The target, a Streptomyces SsgA family sporulation and cell division regulator: MTQPFSSDAETTVTFELEVHVIVGGEPHVSLPAAFHYHCMDPYAVRLSIGSTSSGTVNWVFALSLLQEGLCRPVGEGDVLVSPRRASHGPVIRTVVRSRFGSAVLDMKAAAVAEFLDRTQELVPPGSEGTYVDIDHVADLLLAIGE

The starting minibinder, 73 residues long: MKSIEEILGERKKIFSIEIPPAGSIEYVEDENGNKVPVIVTPLGTRYYLDKKKDEIVIKYPAASSKDFRLRRR

The binder's sheet lay against a target helix running from Ile134 to Gly145 and against the target loop carrying Asp41 and Tyr43. Binder Thr41 and Thr45 hydrogen-bonded to that aspartate, while binder Ile58, Tyr60, Phe68 and Leu70 gathered around the tyrosine. All structures and binding effects here were computed, and experiments might show something different.

The first step changed the binder's threonine 41 to isoleucine, leucine 43 to tyrosine, tyrosine 47 to phenylalanine and arginine 73 to glycine. Computed binding went down sharply. No reliable pose emerged, but isoleucine cannot keep threonine's hydrogen bond to target Asp41, which may have contributed.

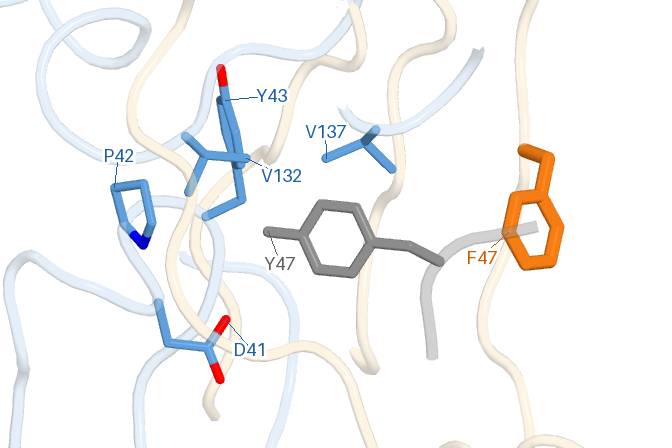
Tyrosine 47 (gray) to phenylalanine (orange), laid onto the earlier pose, with target Tyr43, Val132 and Val137 in blue. In every panel, a dashed line is a polar contact in that particular model; the description keeps to bonds found in a majority of the models.

Changing isoleucine 25 to leucine, again in the starting design, left the prediction about level. Either side chain rested on target Ile144, and a shifted pose with a new hydrogen bond to target Asp78 brought no advantage.

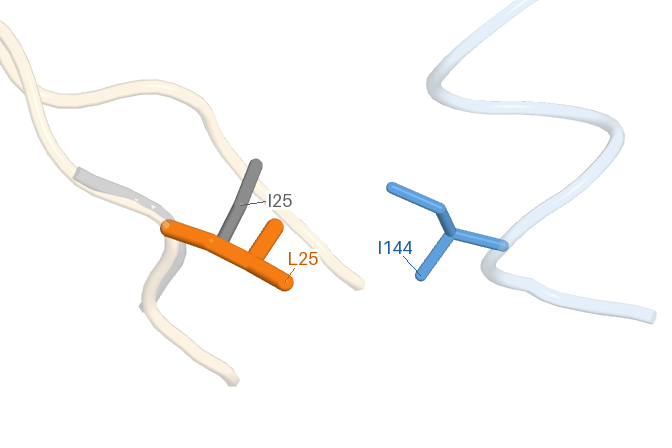
Isoleucine 25 to leucine, beside target Ile144.

Glutamate 18 to histidine had essentially no predicted effect. Neither residue made lasting contact with the target.

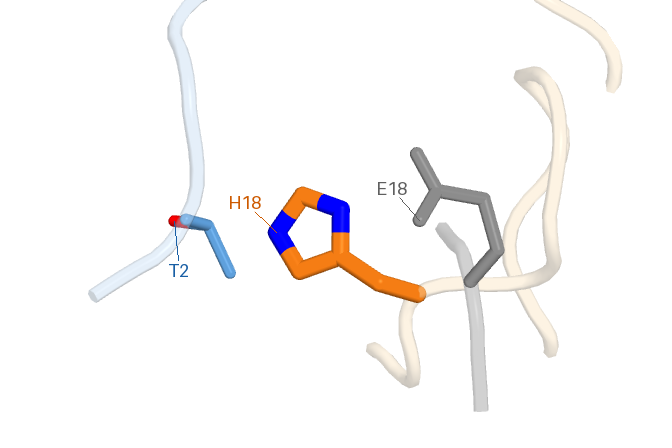
Glutamate 18 to histidine, with the old binder laid onto the new pose and target Thr2 drawn.

Next came threonine 45 to phenylalanine, tyrosine 60 to tryptophan, alanine 63 to isoleucine and leucine 70 to phenylalanine. The variant came out behind in the prediction and could not be placed with confidence. Four larger side chains may have crowded the interface, and the hydroxyl that bonded to target Asp41 from position 45 was gone.

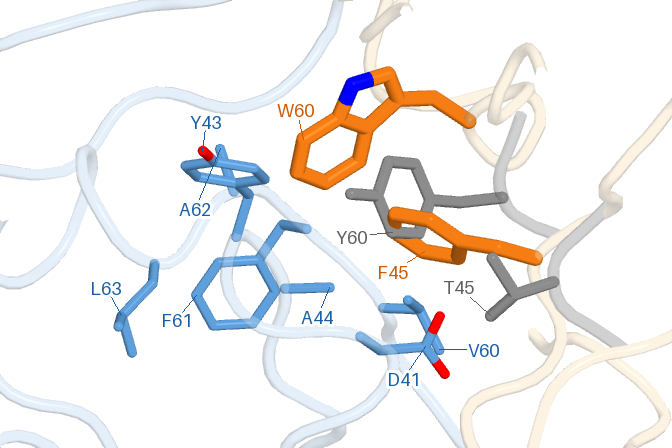
Tyrosine 60 to tryptophan and threonine 45 to phenylalanine, near target Asp41, Tyr43 and Phe61.

With leucine 8 to methionine, isoleucine 17 to alanine, leucine 49 to phenylalanine and lysine 66 to leucine, computed binding hardly moved. Binder Phe49 added target Ala138 to its contacts and binder Leu66 reached target Glu76, but binder Tyr60 stopped packing against target Tyr43. Gains and losses may have cancelled.

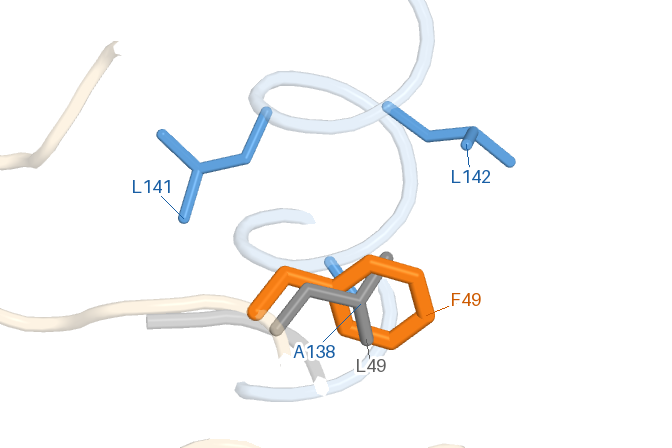
Leucine 49 to phenylalanine, against target Ala138, Leu141 and Leu142.

Leucine 43 to isoleucine, made alone, came out ahead in the prediction and gave the best design so far. The leucine had only grazed target Asp41, Arg46 and Val60, whereas isoleucine settled against Asp41 and Val60 in a shifted pose. Branching nearer the backbone apparently suited that arrangement.

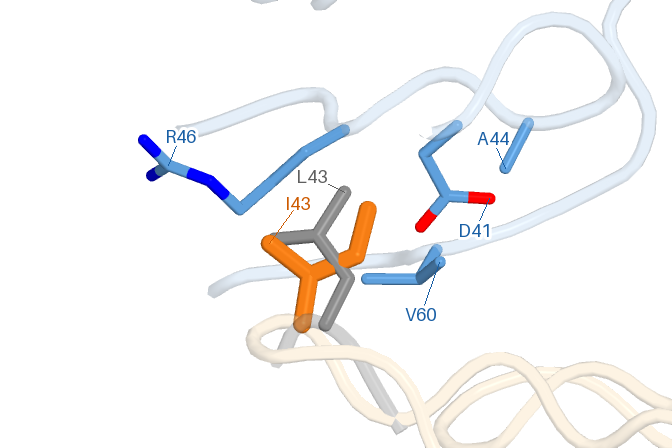
Leucine 43 to isoleucine, among target Asp41, Ala44, Arg46 and Val60.

That design then received threonine 45 to arginine, tyrosine 60 to leucine, alanine 63 to serine and phenylalanine 68 to histidine. The predicted effect was strongly negative. Without a dependable pose the cause was uncertain, though the changes removed hydroxyls that had bonded to target Asp41 and the backbone of target Tyr43.

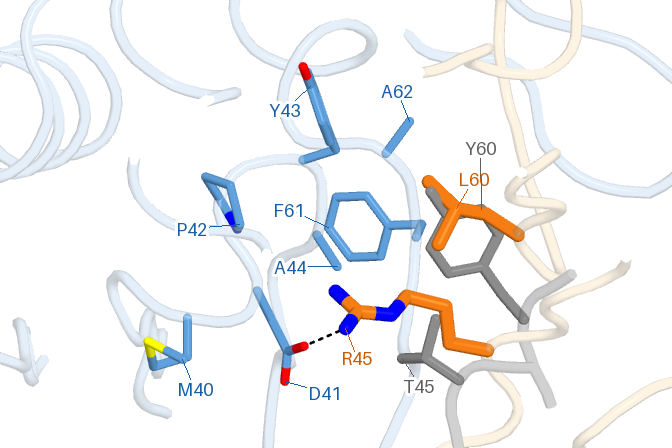
Tyrosine 60 to leucine and threonine 45 to arginine, near target Asp41, Tyr43 and Phe61.

Tyrosine 27 to tryptophan with isoleucine 56 to leucine left predicted binding much as it was. Binder Leu56 covered the same Ile134, Val137 and Ala138 on the target helix, and the larger ring merely extended from target Ile144 to Gly145.

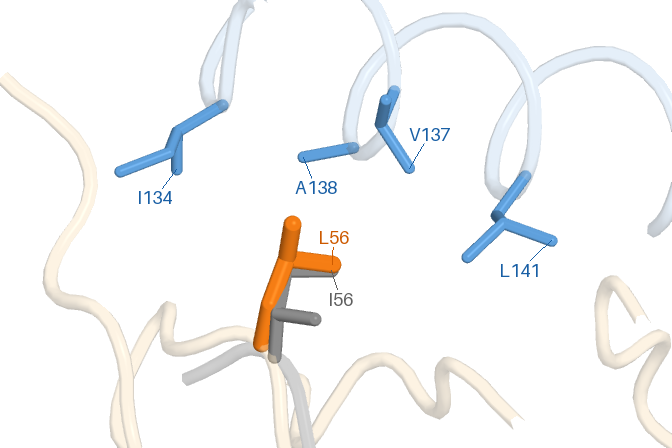
Isoleucine 56 to leucine, facing target Ile134, Val137 and Ala138.

Alanine 63 to asparagine was neutral in the prediction. A glancing contact with target Asp78 became backbone hydrogen bonding, perhaps worth little more than the bonds to water it replaced.

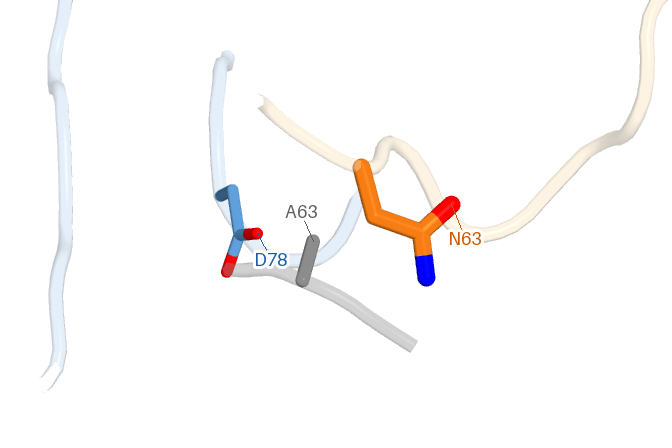
Alanine 63 to asparagine near target Asp78, with the old binder laid onto the new pose.

The next step paired valine 38 to alanine with phenylalanine 68 to leucine. Computed binding went up greatly, and both changes joined Ile43 in the best design so far. Local contacts did not explain it: binder Ala38 still only brushed target Leu141, and binder Leu68 still met target Tyr43. The pose shifted, however, bringing Ile4 of the binder's helix onto target Ser54 and Gly55. The smaller side chains may have allowed this, though neither was tested alone.

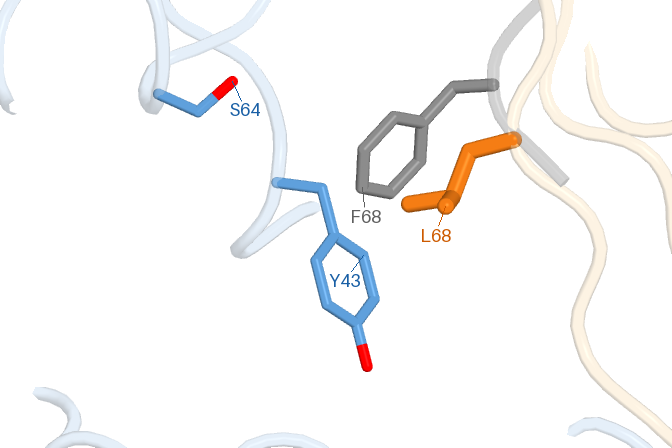
Phenylalanine 68 to leucine, with target Tyr43 and Ser64.

After isoleucine 17 to leucine and lysine 66 to tyrosine, the design was predicted to bind far more weakly. These positions lost their backbone hydrogen bonds to target Asn58 and Glu76, respectively. The tyrosine found new packing around target Leu65 and Val74, but binder Ile4 left target Ser54 and Gly55, apparently a poor exchange.

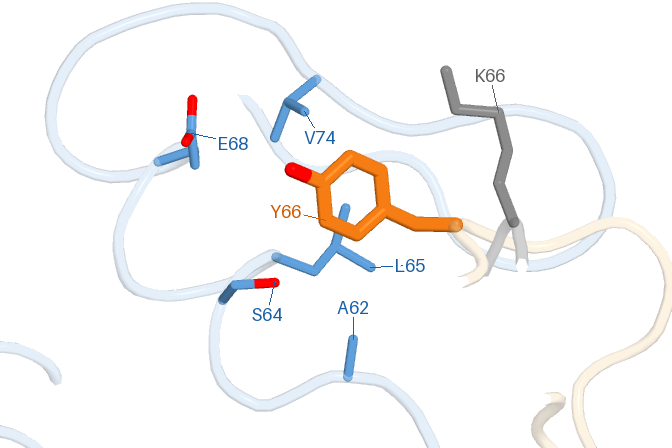
Lysine 66 to tyrosine, near target Ala62, Leu65 and Val74.

Isoleucine 4 to threonine, serine 16 to phenylalanine, tyrosine 27 to glycine and isoleucine 43 to arginine together came out far behind in the prediction. The binder's helix lost packing at positions 4, 7 and 8, and position 16 lost its backbone bond to target Asn58. Binder Arg43 kept only target His38 and Asp41 from isoleucine's broad footprint.

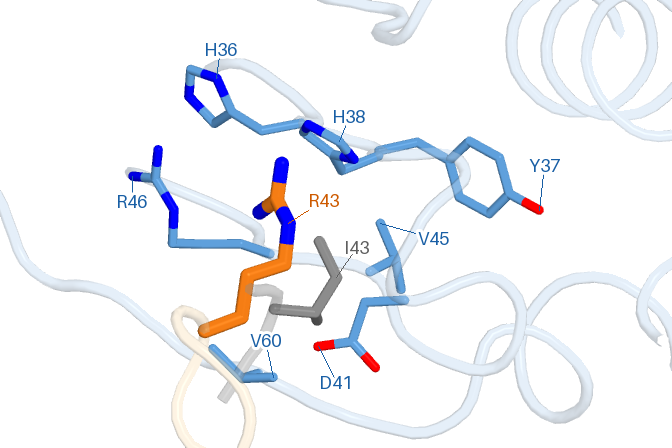
Isoleucine 43 to arginine, among target His38, Asp41 and Arg46.

Arginine 11 to leucine with isoleucine 43 to leucine produced no appreciable predicted change and was not kept. Binder position 11 traded target Val23 and a hydrogen bond to target Ser102 for the target's hydrophobic Val21, Ile49 and Val57. In this pose, binder Leu43 covered the same residues as isoleucine had.

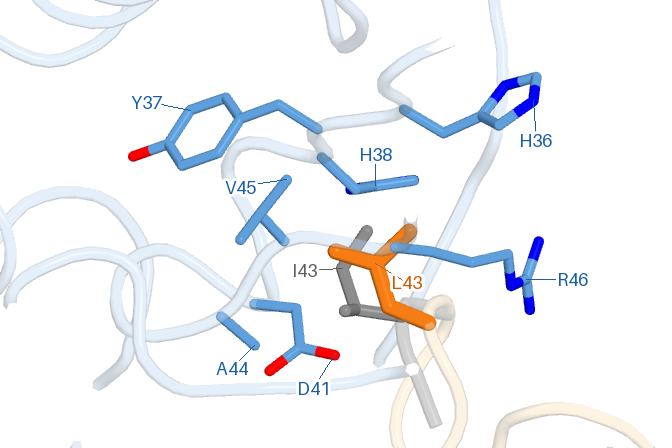
Isoleucine 43 to leucine, among target His36, Asp41 and Arg46.

Another step combined arginine 11 to leucine and isoleucine 43 to leucine with isoleucine 17 to threonine and arginine 71 to lysine. The predicted effect was positive, and all four entered the best design so far. The leucines packed as in the preceding step, which pointed to the added pair, at least in this combination. Yet binder Thr17 only skimmed target Thr56 to Asn58, and binder Lys71 scarcely reached target Ile134, so their contacts left the gain unexplained.

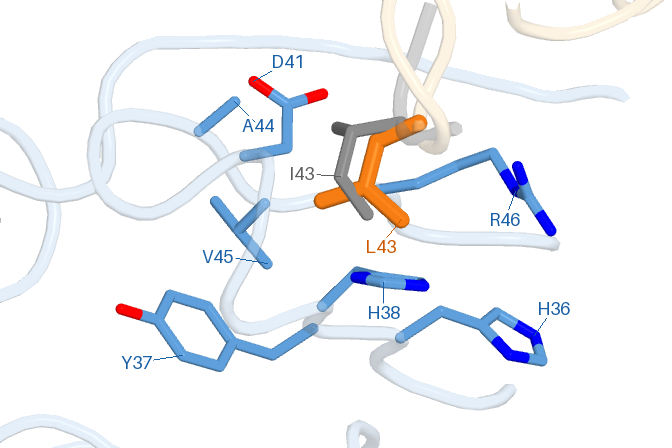
Isoleucine 43 to leucine, with target Tyr37, His38, Asp41 and Val45.

With isoleucine 14 to alanine, phenylalanine 15 to tyrosine, tyrosine 60 to methionine and alanine 63 to isoleucine, computed binding dropped steeply. Binder Ala14 no longer covered target Val96 and Gly101 to Ala103, binder Tyr15 lost target Val57 and Leu105, and binder Met60 lacked the hydrogen bond to target Tyr43. Any of these could have mattered.

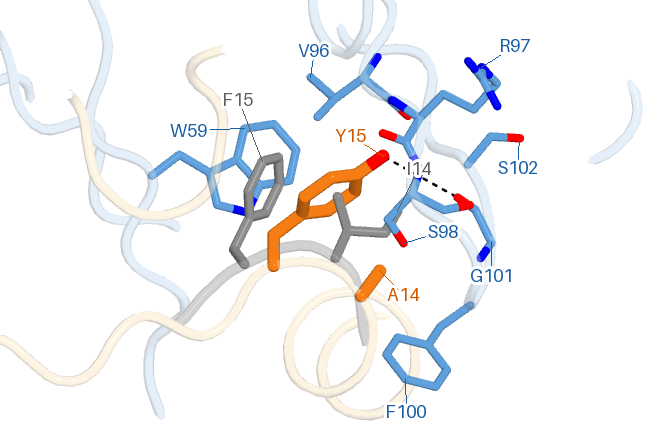
Phenylalanine 15 to tyrosine and isoleucine 14 to alanine, near target Trp59, Val96 and Arg97.

Glutamate 10 to arginine and leucine 49 to tyrosine came out about even in the prediction. Position 10 touched target Val23 with either charge, and the tyrosine lay on target Ala138, Leu141 and Leu142 just as leucine had.

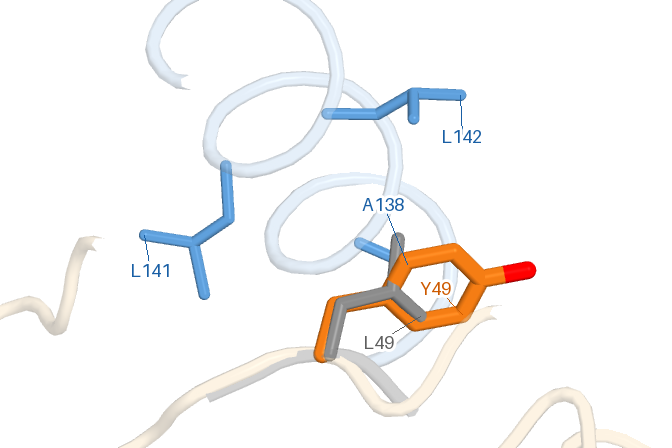
Leucine 49 to tyrosine, against target Ala138, Leu141 and Leu142.

A variant with isoleucine 14 to leucine, phenylalanine 15 to tyrosine, proline 37 to aspartate and leucine 70 to valine was predicted to bind more weakly. Binder Tyr15 again lost target Val57 and Leu105, suggesting that a hydroxyl sat poorly in this hydrophobic patch. Binder Asp37 also put a charge against target Ile144, while binder Val70 kept the same partners.

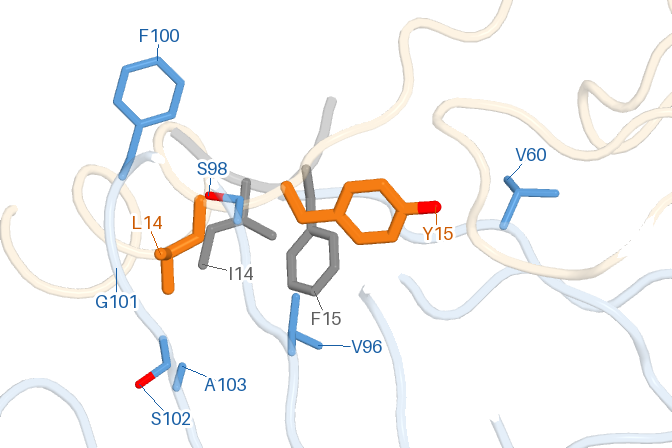
Isoleucine 14 to leucine and phenylalanine 15 to tyrosine, near target Val96, Phe100 and Ala103.

Lysine 2 to glutamate with isoleucine 14 to leucine left computed binding about the same. Position 2 had little contact to lose, and binder Leu14 retained target Val96 and Gly101 to Ala103. That leucine was therefore an unlikely sole cause of the preceding loss.

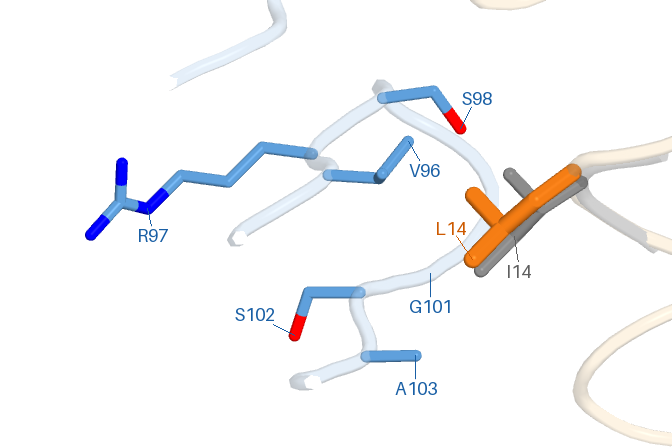
Isoleucine 14 to leucine, beside target Val96, Gly101 and Ala103.

For leucine 11 to isoleucine, leucine 43 to arginine, leucine 68 to methionine and leucine 70 to lysine, the predicted effect was large and negative. Binder Arg43 lost packing and brought its positive charge close to target Arg46. Binder Ile11 lost target Ile49, and binder Lys70 placed a charged residue against target Tyr43 and Ile134, so several penalties were plausible.

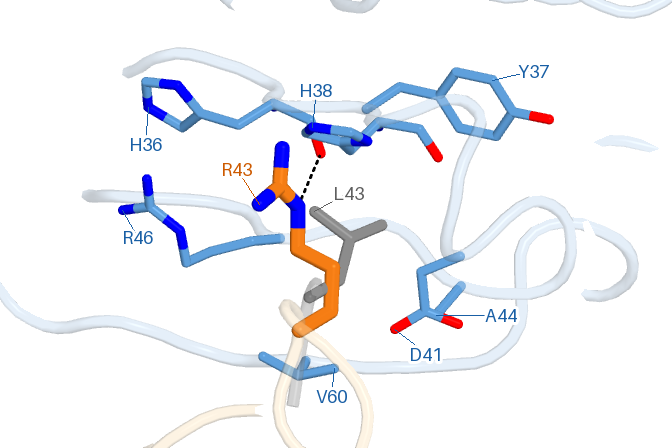
Leucine 43 to arginine, among target His36, Asp41 and Arg46.

The best design overall, predicted to bind far more tightly than the start, differed from it by Leu11, Thr17, Ala38, Leu68 and Lys71: MKSIEEILGELKKIFSTEIPPAGSIEYVEDENGNKVPAIVTPLGTRYYLDKKKDEIVIKYPAASSKDLRLKRR

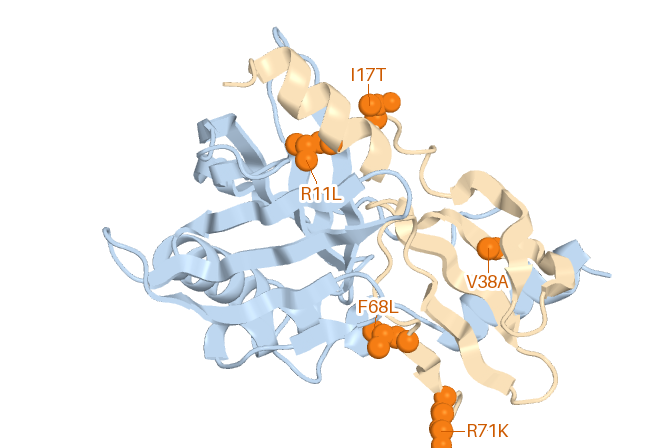
The final complex, with the target pale blue, the binder pale orange and side chains that differ from the start as orange spheres.

The predictions favored a binder that engaged this target with both helix and sheet. On the helix side, that meant hydrophobic residues: leucine at 11 against target Val21, Ile49 and Val57, isoleucine or leucine at 14, and phenylalanine at 15 against target Trp59, Val96 and Leu105. On the sheet, binder Ile39, Tyr47, Leu49 and Ile56 covered the target helix, with room for an aromatic ring at 49, while binder Ile58, Leu68 and Leu70 surrounded target Tyr43. The smaller pair of Ala38 and Leu68 was preferred to valine and phenylalanine.

In the middle, the favored designs had leucine or isoleucine at binder position 43, threonines at 41 and 45 bonding to target Asp41, and tyrosine at 60 bonding to the backbone of target Tyr43. The predictions argued against removing those hydroxyls, placing arginine at 43, trimming 14 to alanine or adding a hydroxyl at 15, although each of these cautions rested on steps that changed several residues at once.